The surface this antibody Fv covers is a largely helical face of fungal non-histone chromosomal protein 6, where charged and polar side chains mix with a few hydrophobic ones. Every structure and outcome you will see was computed, and none was measured.

The target: MPKEAKAKKAPKGRTEKKKKDPNAPKRGLSAYMFFANEQRENVREENPGITFGQVGKVLGERWKALNDKQRTPYEAKAAQDKKRYEDEKASYNADAEEEESS

The starting Fv, numbered sequentially along each chain: VH: EVQLVQSGAEVKKPGESLKISCKGSGYSFTNYSTGWVRQMPGKGLEWMGFIYAGEGETNYAPSFQGQVTISADKSISTAYLQWSSLKASDTAMYYCARKGRRGSVNGYDSWGQGTLVTVSS VL: DIQMTQSPSSLSASVGDRVTITCRASQSIFKNLAWYQQKPGKAPKLLIYAASRLLSGVPSRFSGSGSGTDFTLTISSLQPEDFATYYCQQSYLYPYTFGQGTKVEIK

Modelled complex:
Amino acid sequence: MPKEAKAKKAPKGRTEKKKKDPNAPKRGLSAYMFFANEQRENVREENPGITFGQVGKVLGERWKALNDKQRTPYEAKAAQDKKRYEDEKASYNADAEEEESS
Amino acid sequence: EVQLVQSGAEVKKPGESLKISCKGSGYSFTNYSTGWVRQMPGKGLEWMGFIYAGEGETNYAPSFQGQVTISADKSISTAYLQWSSLKASDTAMYYCARKGRRGSVNGYDSWGQGTLVTVSS
Amino acid sequence: DIQMTQSPSSLSASVGDRVTITCRASQSIFKNLAWYQQKPGKAPKLLIYAASRLLSGVPSRFSGSGSGTDFTLTISSLQPEDFATYYCQQSYLYPYTFGQGTKVEIK
């Protein structure tokens, strides 16, 4: 059953209200985001007075300096989170399609 | 009071399975990772891996990947270390310890008492 | 993996001595280093984290310094209860490797 088949587009008002559903799935985090979340407080402690933007620059530089083996755990977390998002999105969209079949 | 209480000493034969436990109390178990550390007789500390029970995340040191399974039951605040087939070289003291998430002490700040595992024919 | 090398492997010292133990990482770990004390038959005990931050309840005679690859644990005046084995551990990147340990013995 194609999820993106050329089903007629719903009226703008109806689809817009569904887009604001607080129960809609949240997008998955990137590998970099998992690394950055883990390391952010360490960078702040190492650099007293560092600004928010400067913290981001340091985290980006450290991410680029990792080799493939060092990135693997974060890539695995990102892949797992992408799978979680895709599964949740499929269920969310299937519920919406079921409502329209009546 | 933060405590990690481990299951008792084990005497096993090669080829047998084993699952040892580490129960945390006095803290939010799901806000900390639980790490496992091996110490072979007369030797130093070896980091084996951890579990973050809040999200089910695990990570293993390469020499332990595929050799053990780290798991948790967050409903009883308990982490586990498990072998499907023990070897004589698995004879060691095994510690669990907790480590905080972001913004916490960056170190293993509370340890279990250890579980001595002896594997001999 | 990040290798952690401690020096010396063992030392003998008298009560009151200043003791220095070093730990070297095979690549920069910035300040992601912890020091542990272990007495025979006991679990390790965290002393210092973030290279230089003393854990609450640890005596002030313990101090840590360093960043990057070279780190030092110092006991300013050795006490009888300080005879133990000391380990460094990096917590920058998995696996979180320990140094091989430094045994501090009474002279």
């Amino acid at each position: 059953m194609p999820k993106e088949a050329k089903a007629k587009k719903a009226p703008k008002g109806r689809t817009e209200k569904k887009k604001k559903d607080p129960n809609a799935p949240k997008r998955g985090l990137s590998a970099y985001m998992f690394f950055a979340n883990e390391q952010r407080e360490n960078v702040r402690e190492e650099n007293p007075g560092i600004t928010f933007g400067q913290v981001g620059k340091v985290l980006g530089e450290r991410w680029k300096a990792l080799n493939d083996k060092q990135r693997t755990p974060y890539e695995a977390k990102a892949a797992q989170d992408k799978k979680r998002y895709e599964d949740e999105k499929a269920s969310y969209n299937a519920d919406a399609e079921e409502e329209e079949s009546s | 009071e933060v405590q990690l209480v481990q299951s008792g000493a084990e005497v096993k034969k090669p080829g047998e399975s084993l699952k040892i436990s580490c129960k945390g109390s006095g803290y939010s178990f799901t806000n900390y990772s639980t790490g496992w550390v091996r110490q072979m007789p007369g030797k130093g500390l070896e980091w084996m891996g951890f579990i973050y029970a809040g999200e089910g995340e695990t990570n293993y040191a390469p020499s332990f990947q595929g050799q053990v399974t780290i798991s948790a039951d967050k409903s009883i605040s308990t982490a586990y270390l498990q072998w499907s087939s023990l070897k004589a070289s698995d004879t060691a003291m095994y510690y669990c310890a907790r480590k905080g998430r972001r913004g916490s002490v960056n170190g293993y700040d509370s340890w279990g008492q250890g579980t001595l595992v002896t594997v001999s024919s | 993996d990040i290798q952690m090398t401690q020096s010396p492997s063992s030392l003998s010292a008298s009560v009151g001595d200043r003791v220095t133990i070093t730990c070297r990482a095979s690549q920069s770990i910035f300040k992601n280093l912890a020091w542990y004390q272990q007495k025979p038959g006991k679990a390790p005990k965290l002393l210092i984290y973030a290279a230089s931050r003393l854990l609450s309840g640890v005596p002030s005679r313990f101090s840590g310094s360093g960043s990057g690859t070279d780190f030092t644990l110092t006991i300013s005046s050795l006490q009888p209860e300080d005879f133990a084995t000391y380990y460094c551990q990096q917590s920058y990147l998995y696996p979180y490797t320990f140094g091989q340990g430094t045994k501090v013995e009474i002279k």

Residues marked VH or VL belong to the binder, and all others to the target. Most of the starting contacts came from VL, and the starting design was our first running best.

## Round 1: CDR-H2

We modeled VH E55Y+E57V, and it appeared to impair binding severely. VH E55 had no steady contact, but VH E57 had packed against K77 and formed a salt bridge, which valine cannot make. The variant could not be placed reliably on the target, so that explanation is only an inference.

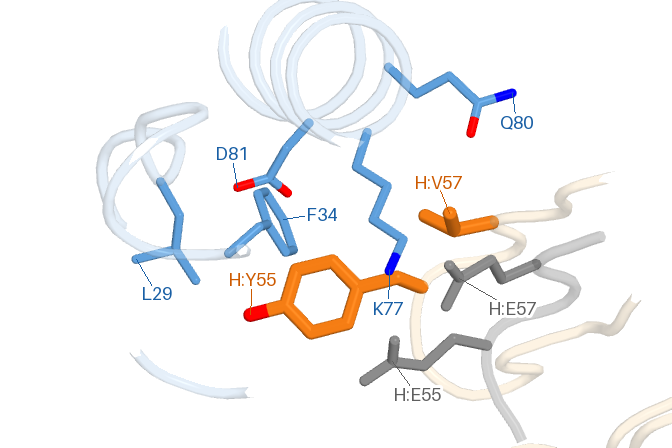
VH E55Y+E57V near target L29, F34, K77, Q80 and D81, with old side chains gray, new ones orange and target residues blue. Dashes in these pictures mark polar contacts in a single prediction; some don't hold up in repeat predictions, and the text doesn't count them.

## Round 2: CDR-H3 and CDR-L3

With VH G103V+VL Y92I, predicted affinity was much lower. VH G103 had grazed E41, while VL Y92 lay against Q39 and hydrogen-bonded to it through its own backbone. No clear pose emerged. Valine may have strained the loop, or isoleucine may have replaced the flat ring poorly.

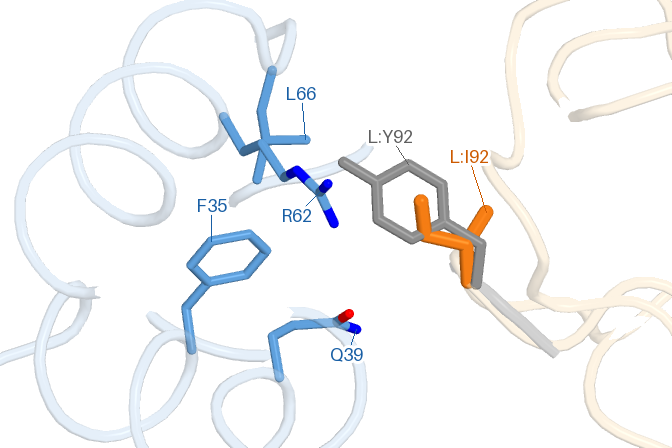
VL Y92I laid onto the earlier pose, with target F35, Q39, R62 and L66.

## Round 3: Three aromatic positions

For VL F30E+Y94H+Y96H, the affinity forecast was a steep decline. VL F30 had packed on R62, VL Y94 had hydrogen-bonded to E38 and rested on P73, and VL Y96 had brushed E38. With all three changed and the placement uncertain, we could not single out a cause.

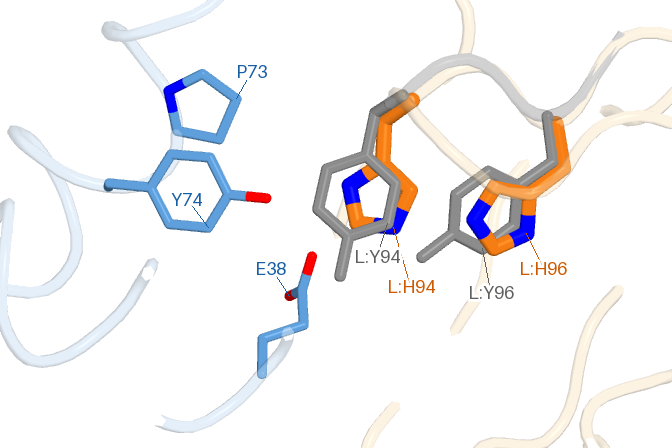
VL Y94H+Y96H laid onto the earlier pose, with target E38, P73 and Y74.

## Round 4: CDR-L1

Our model suggested that VL F30E+N32H greatly hindered recognition. Glutamate might seem a natural partner for R62, but an aromatic ring offers arginine a broad face to lie on. That ring was gone, as was the VL N32 amide that had bonded to N42, and no dependable pose remained.

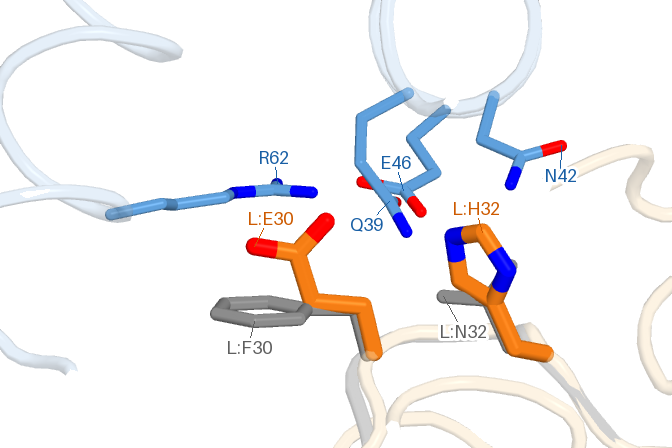
VL F30E+N32H laid onto the earlier pose, with target Q39, N42, E46 and R62.

## Round 5: CDR-H2 and CDR-L1

The binding prediction for VH E57D+VL F30R+N32W was far weaker than for the running best. Aspartate kept the charge facing K77 but shortened its reach, arginine brought a like charge toward R62, and tryptophan added bulk by N42. Any of these might explain the unresolved docking.

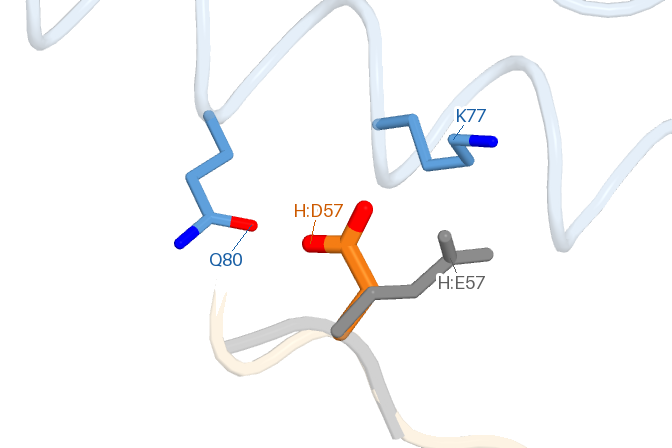
VH E57D laid onto the earlier pose, with target K77 and Q80.

## Round 6: Neighbors in CDR-L1

The VL F30D+K31N variant showed sharply reduced binding in the model. It gave up both the ring on R62 and the lysine that had packed on E46. The pose was uncertain, but a more negative loop plausibly suited E46 poorly.

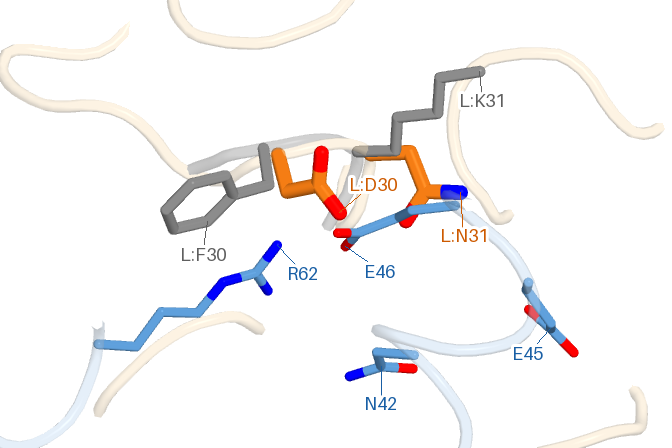
VL F30D+K31N laid onto the earlier pose, with target N42, E45, E46 and R62.

## Round 7: Three loops

Next we modeled VH E57A+N106L+VL Y92F, which appeared to weaken binding greatly. VL Y92F preserved the ring by Q39, and VH N106 had only skimmed N42. Removing the acid opposite K77 was again a suspect, though without a trustworthy pose it remained just that.

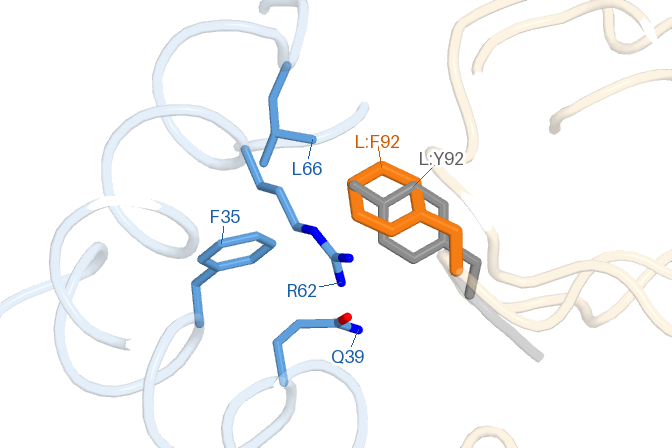
VL Y92F with target F35, Q39, R62 and L66.

## Round 8: Neighbors in CDR-L3

Once VL L93Y+Y94K was in the sequence, expected affinity fell steeply, and the pose became unclear. VL L93 had nestled against L66 and Q70, where tyrosine may be too large. Lysine could in principle pair with E38, but its effect could not be separated from its neighbor's.

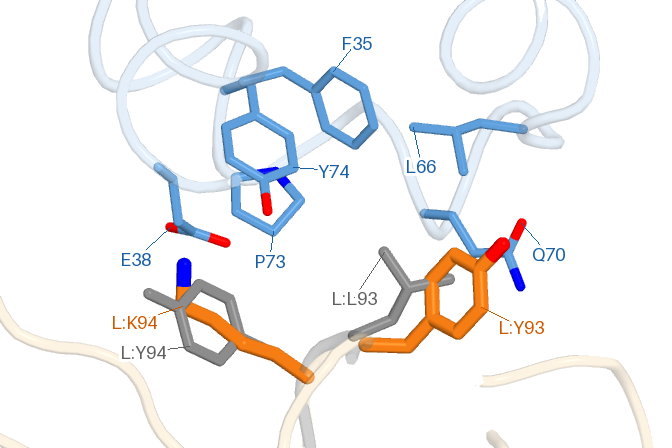
VL L93Y+Y94K laid onto the earlier pose, with target F35, E38, L66, Q70, P73 and Y74.

## Round 9: VL 30 and 92

VL F30M+Y92E was forecast to fall far below the running best. The rings that had lain on R62 and Q39 both became flexible chains, and the model found no convincing placement. Perhaps flat surfaces mattered here, beyond simple hydrophobicity.

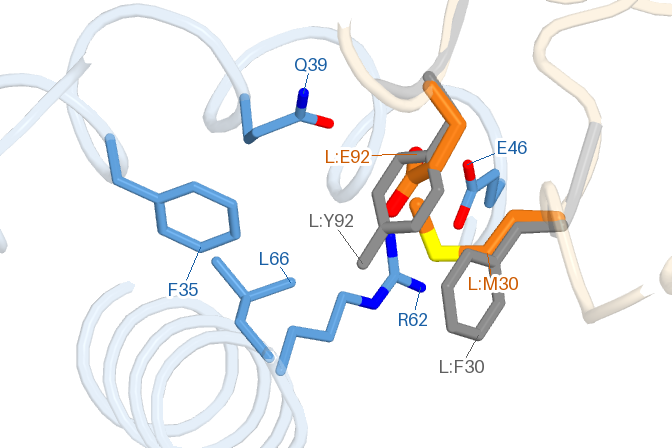
VL F30M+Y92E laid onto the earlier pose, with target F35, Q39, E46, R62 and L66.

## Round 10: VL 32 and 92

The model suggested that VL N32P+Y92R badly hindered recognition, and it gave no reliable pose. Proline could not reproduce the side-chain hydrogen bond to N42 and may have distorted the loop. Arginine replaced the ring on Q39, adding positive charge near R62.

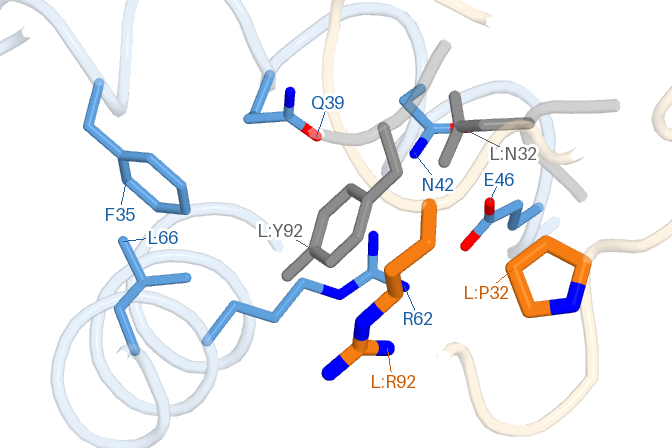
VL N32P+Y92R with target F35, Q39, N42, E46, R62 and L66.

## Round 11: VL 93 and 96

For VL L93Y+Y96H, computed binding was greatly weakened, with no settled placement. VL Y96 had made only glancing contact with E38. Since VL L93Y had also featured in round 8, crowding against L66 and Q70 became a reasonable guess.

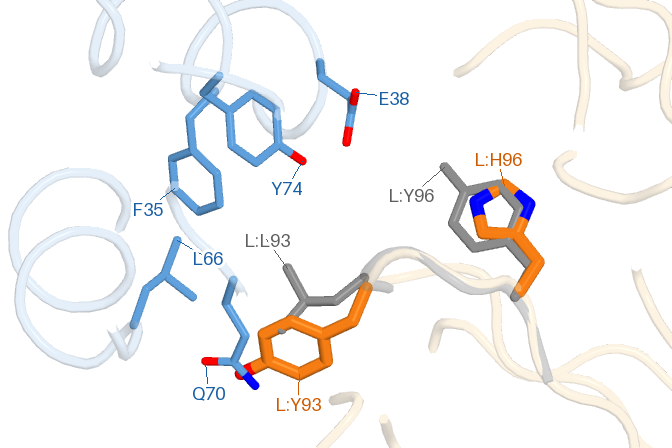
VL L93Y+Y96H laid onto the earlier pose, with target F35, E38, L66, Q70 and Y74.

## Round 12: Across the VL loops

The VL F30L+A50L+Y94G variant showed much poorer predicted binding. VL A50 had no regular partner, but leucine removed the ring on R62, and glycine left nothing to reach E38 or P73. Those losses may explain why no firm pose appeared.

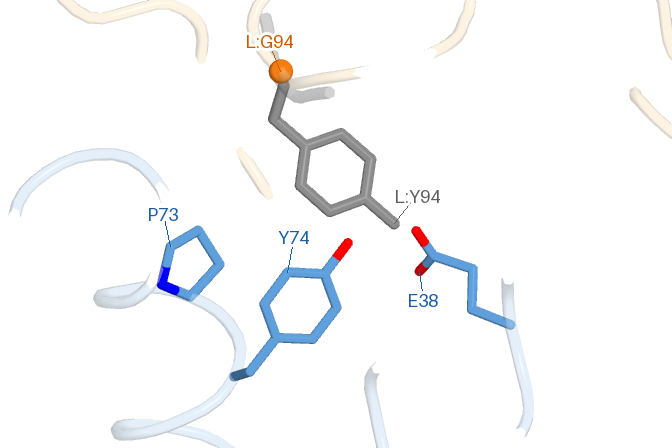
VL Y94G laid onto the earlier pose, with target E38, P73 and Y74.

## Round 13: VH 102 and VL 94

We modeled VH R102Y+VL Y94E, and it appeared to impair binding, though less drastically. VH R102 had packed on E41, and the new glutamate replaced a hydrogen-bond donor to E38 with a like charge. Repulsion was plausible, but the docking was too uncertain to show it.

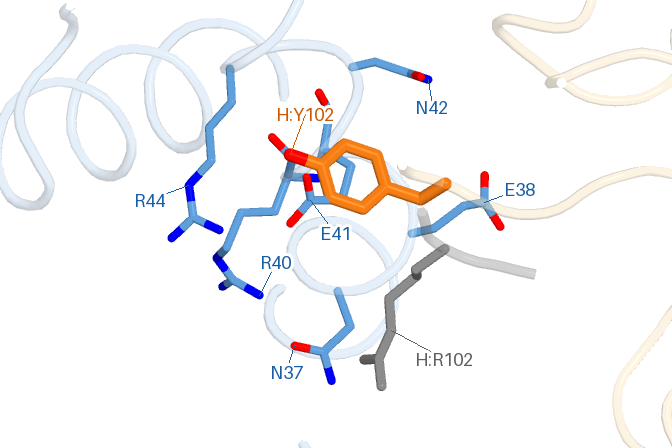
VH R102Y laid onto the earlier pose, with target N37, E38, R40, E41, N42 and R44.

## Round 14: VH 104 and VL 94

With VH S104K+VL Y94K, predicted affinity was higher, and both mutations entered the running best. VL K94 traded tyrosine's hydrogen bond to E38 and packing on P73 for a salt bridge with E38. VH 104 had no steady contact before or after, so the bridge was the likelier contributor, although neither mutation was tested alone. This also pointed back to VL L93Y as the probable problem in round 8.

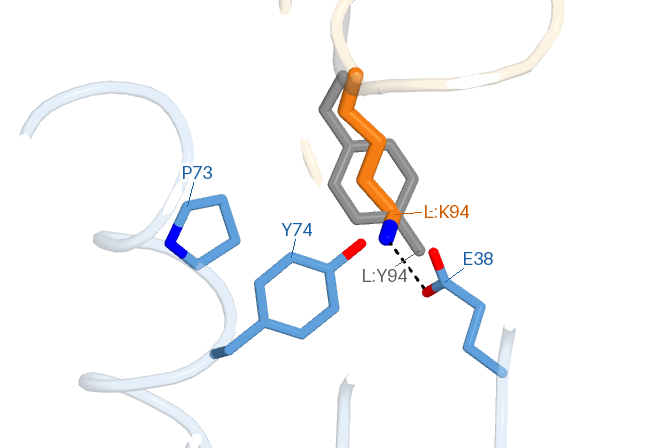
VL Y94K with target E38, P73 and Y74.

## Round 15: CDR-H3 and VL 32

The forecast for VH R102P+G107K+VL N32T was an improvement, and all three were carried forward. In the running best, VL N32 had hydrogen-bonded to N42 and E46. Threonine bonded to E46 through both side chain and backbone. The pose shifted, VL K31 gained a backbone hydrogen bond to E46, and VL A50 packed against it.

Meanwhile, VH P102 gave up the contact with E41, and VH K107 just reached E45. A smaller polar residue may have let the VL loops close around E46, but the credit belonged to the set.

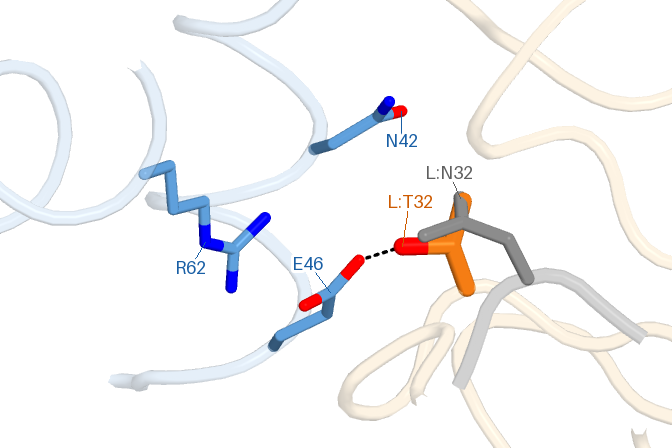
VL N32T with target N42, E46 and R62.

## Round 16: VH 103 and VL 32

Our model suggested that VH G103S+VL T32E strongly hindered recognition. VL E32 gained a salt bridge with R62 and a hydrogen bond to N42, and VL R53 paired with E45. But the new acid pressed against E46, a like charge. The hydrogen bonds to E46 from VL 31 and 32 vanished, along with the VL A50 packing, and these losses probably outweighed the gains. VH S103 still grazed E41 but no longer N37 or E38.

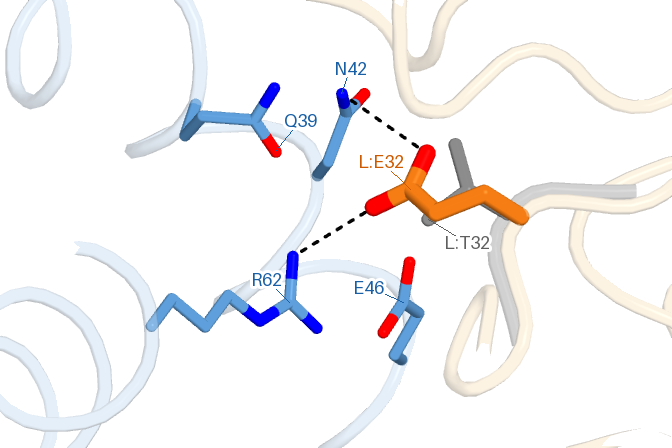
VL T32E with target Q39, N42, E46 and R62.

## Round 17: CDR-H3 and VL 50

For VH K104R+N106Q+VL A50R, predicted binding was essentially unchanged, so the running best stood. VH 104 went from brushing E41 to a salt bridge with it, VH V105 added a backbone hydrogen bond there, and VH 106 lost its faint contact with N42. VL R50 left E46 to bond with N42 and pack on E45, while VL R53 exchanged its hydrogen bond to the E45 backbone for a salt bridge. VL K31 and T32 each lost a hydrogen bond to E46, so gains and losses seem to have canceled.

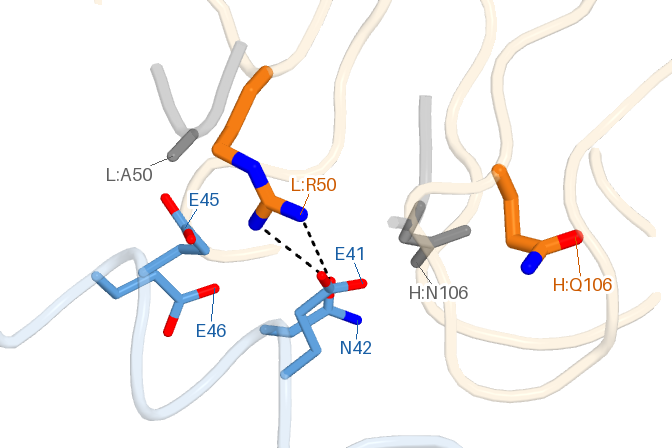
VL A50R+VH N106Q with target E41, N42, E45 and E46.

## What this surface asks for

The overall best came from round 15 and carried VH R102P+S104K+G107K and VL N32T+Y94K. It was predicted to bind far better than the start, with moderate confidence in the modeled interface.

Its sequence: VH: EVQLVQSGAEVKKPGESLKISCKGSGYSFTNYSTGWVRQMPGKGLEWMGFIYAGEGETNYAPSFQGQVTISADKSISTAYLQWSSLKASDTAMYYCARKGRPGKVNKYDSWGQGTLVTVSS VL: DIQMTQSPSSLSASVGDRVTITCRASQSIFKTLAWYQQKPGKAPKLLIYAASRLLSGVPSRFSGSGSGTDFTLTISSLQPEDFATYYCQQSYLKPYTFGQGTKVEIK

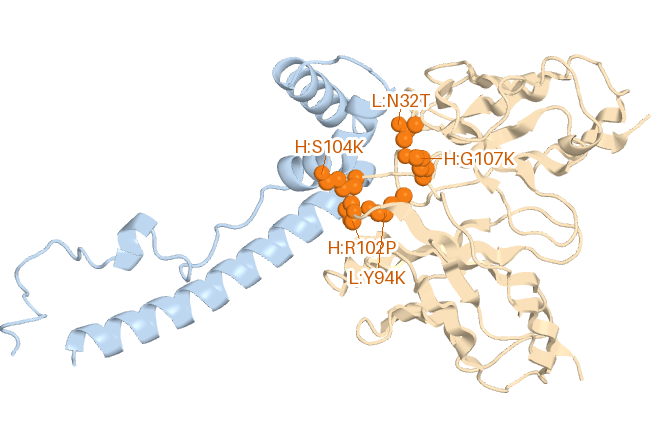
The final complex, with the target pale blue, the binder pale orange and side chains that differ from the start as orange spheres.

The predictions favored an interface carried mainly by VL. Around E46, they favored a small hydrogen-bonding residue at VL 32, supported by VL K31 and A50, with VL R53 bonding to the E45 backbone. Opposite E38 they favored lysine at VL 94, despite the nearby like charge of K77, which itself paired with VH E57.

They also favored keeping the rings of VL F30 on R62 and VL Y92 on Q39, VL L93 against L66 and Q70, and the hydrogen bond from VL Q27 to Q70. That advice is tentative, since VL Q27 was never varied and the others changed only alongside further mutations.

The predictions argued against acids facing E38 or E46, extra bulk at VL 93, and trading away the hydrogen bonds around E46 for salt bridges elsewhere.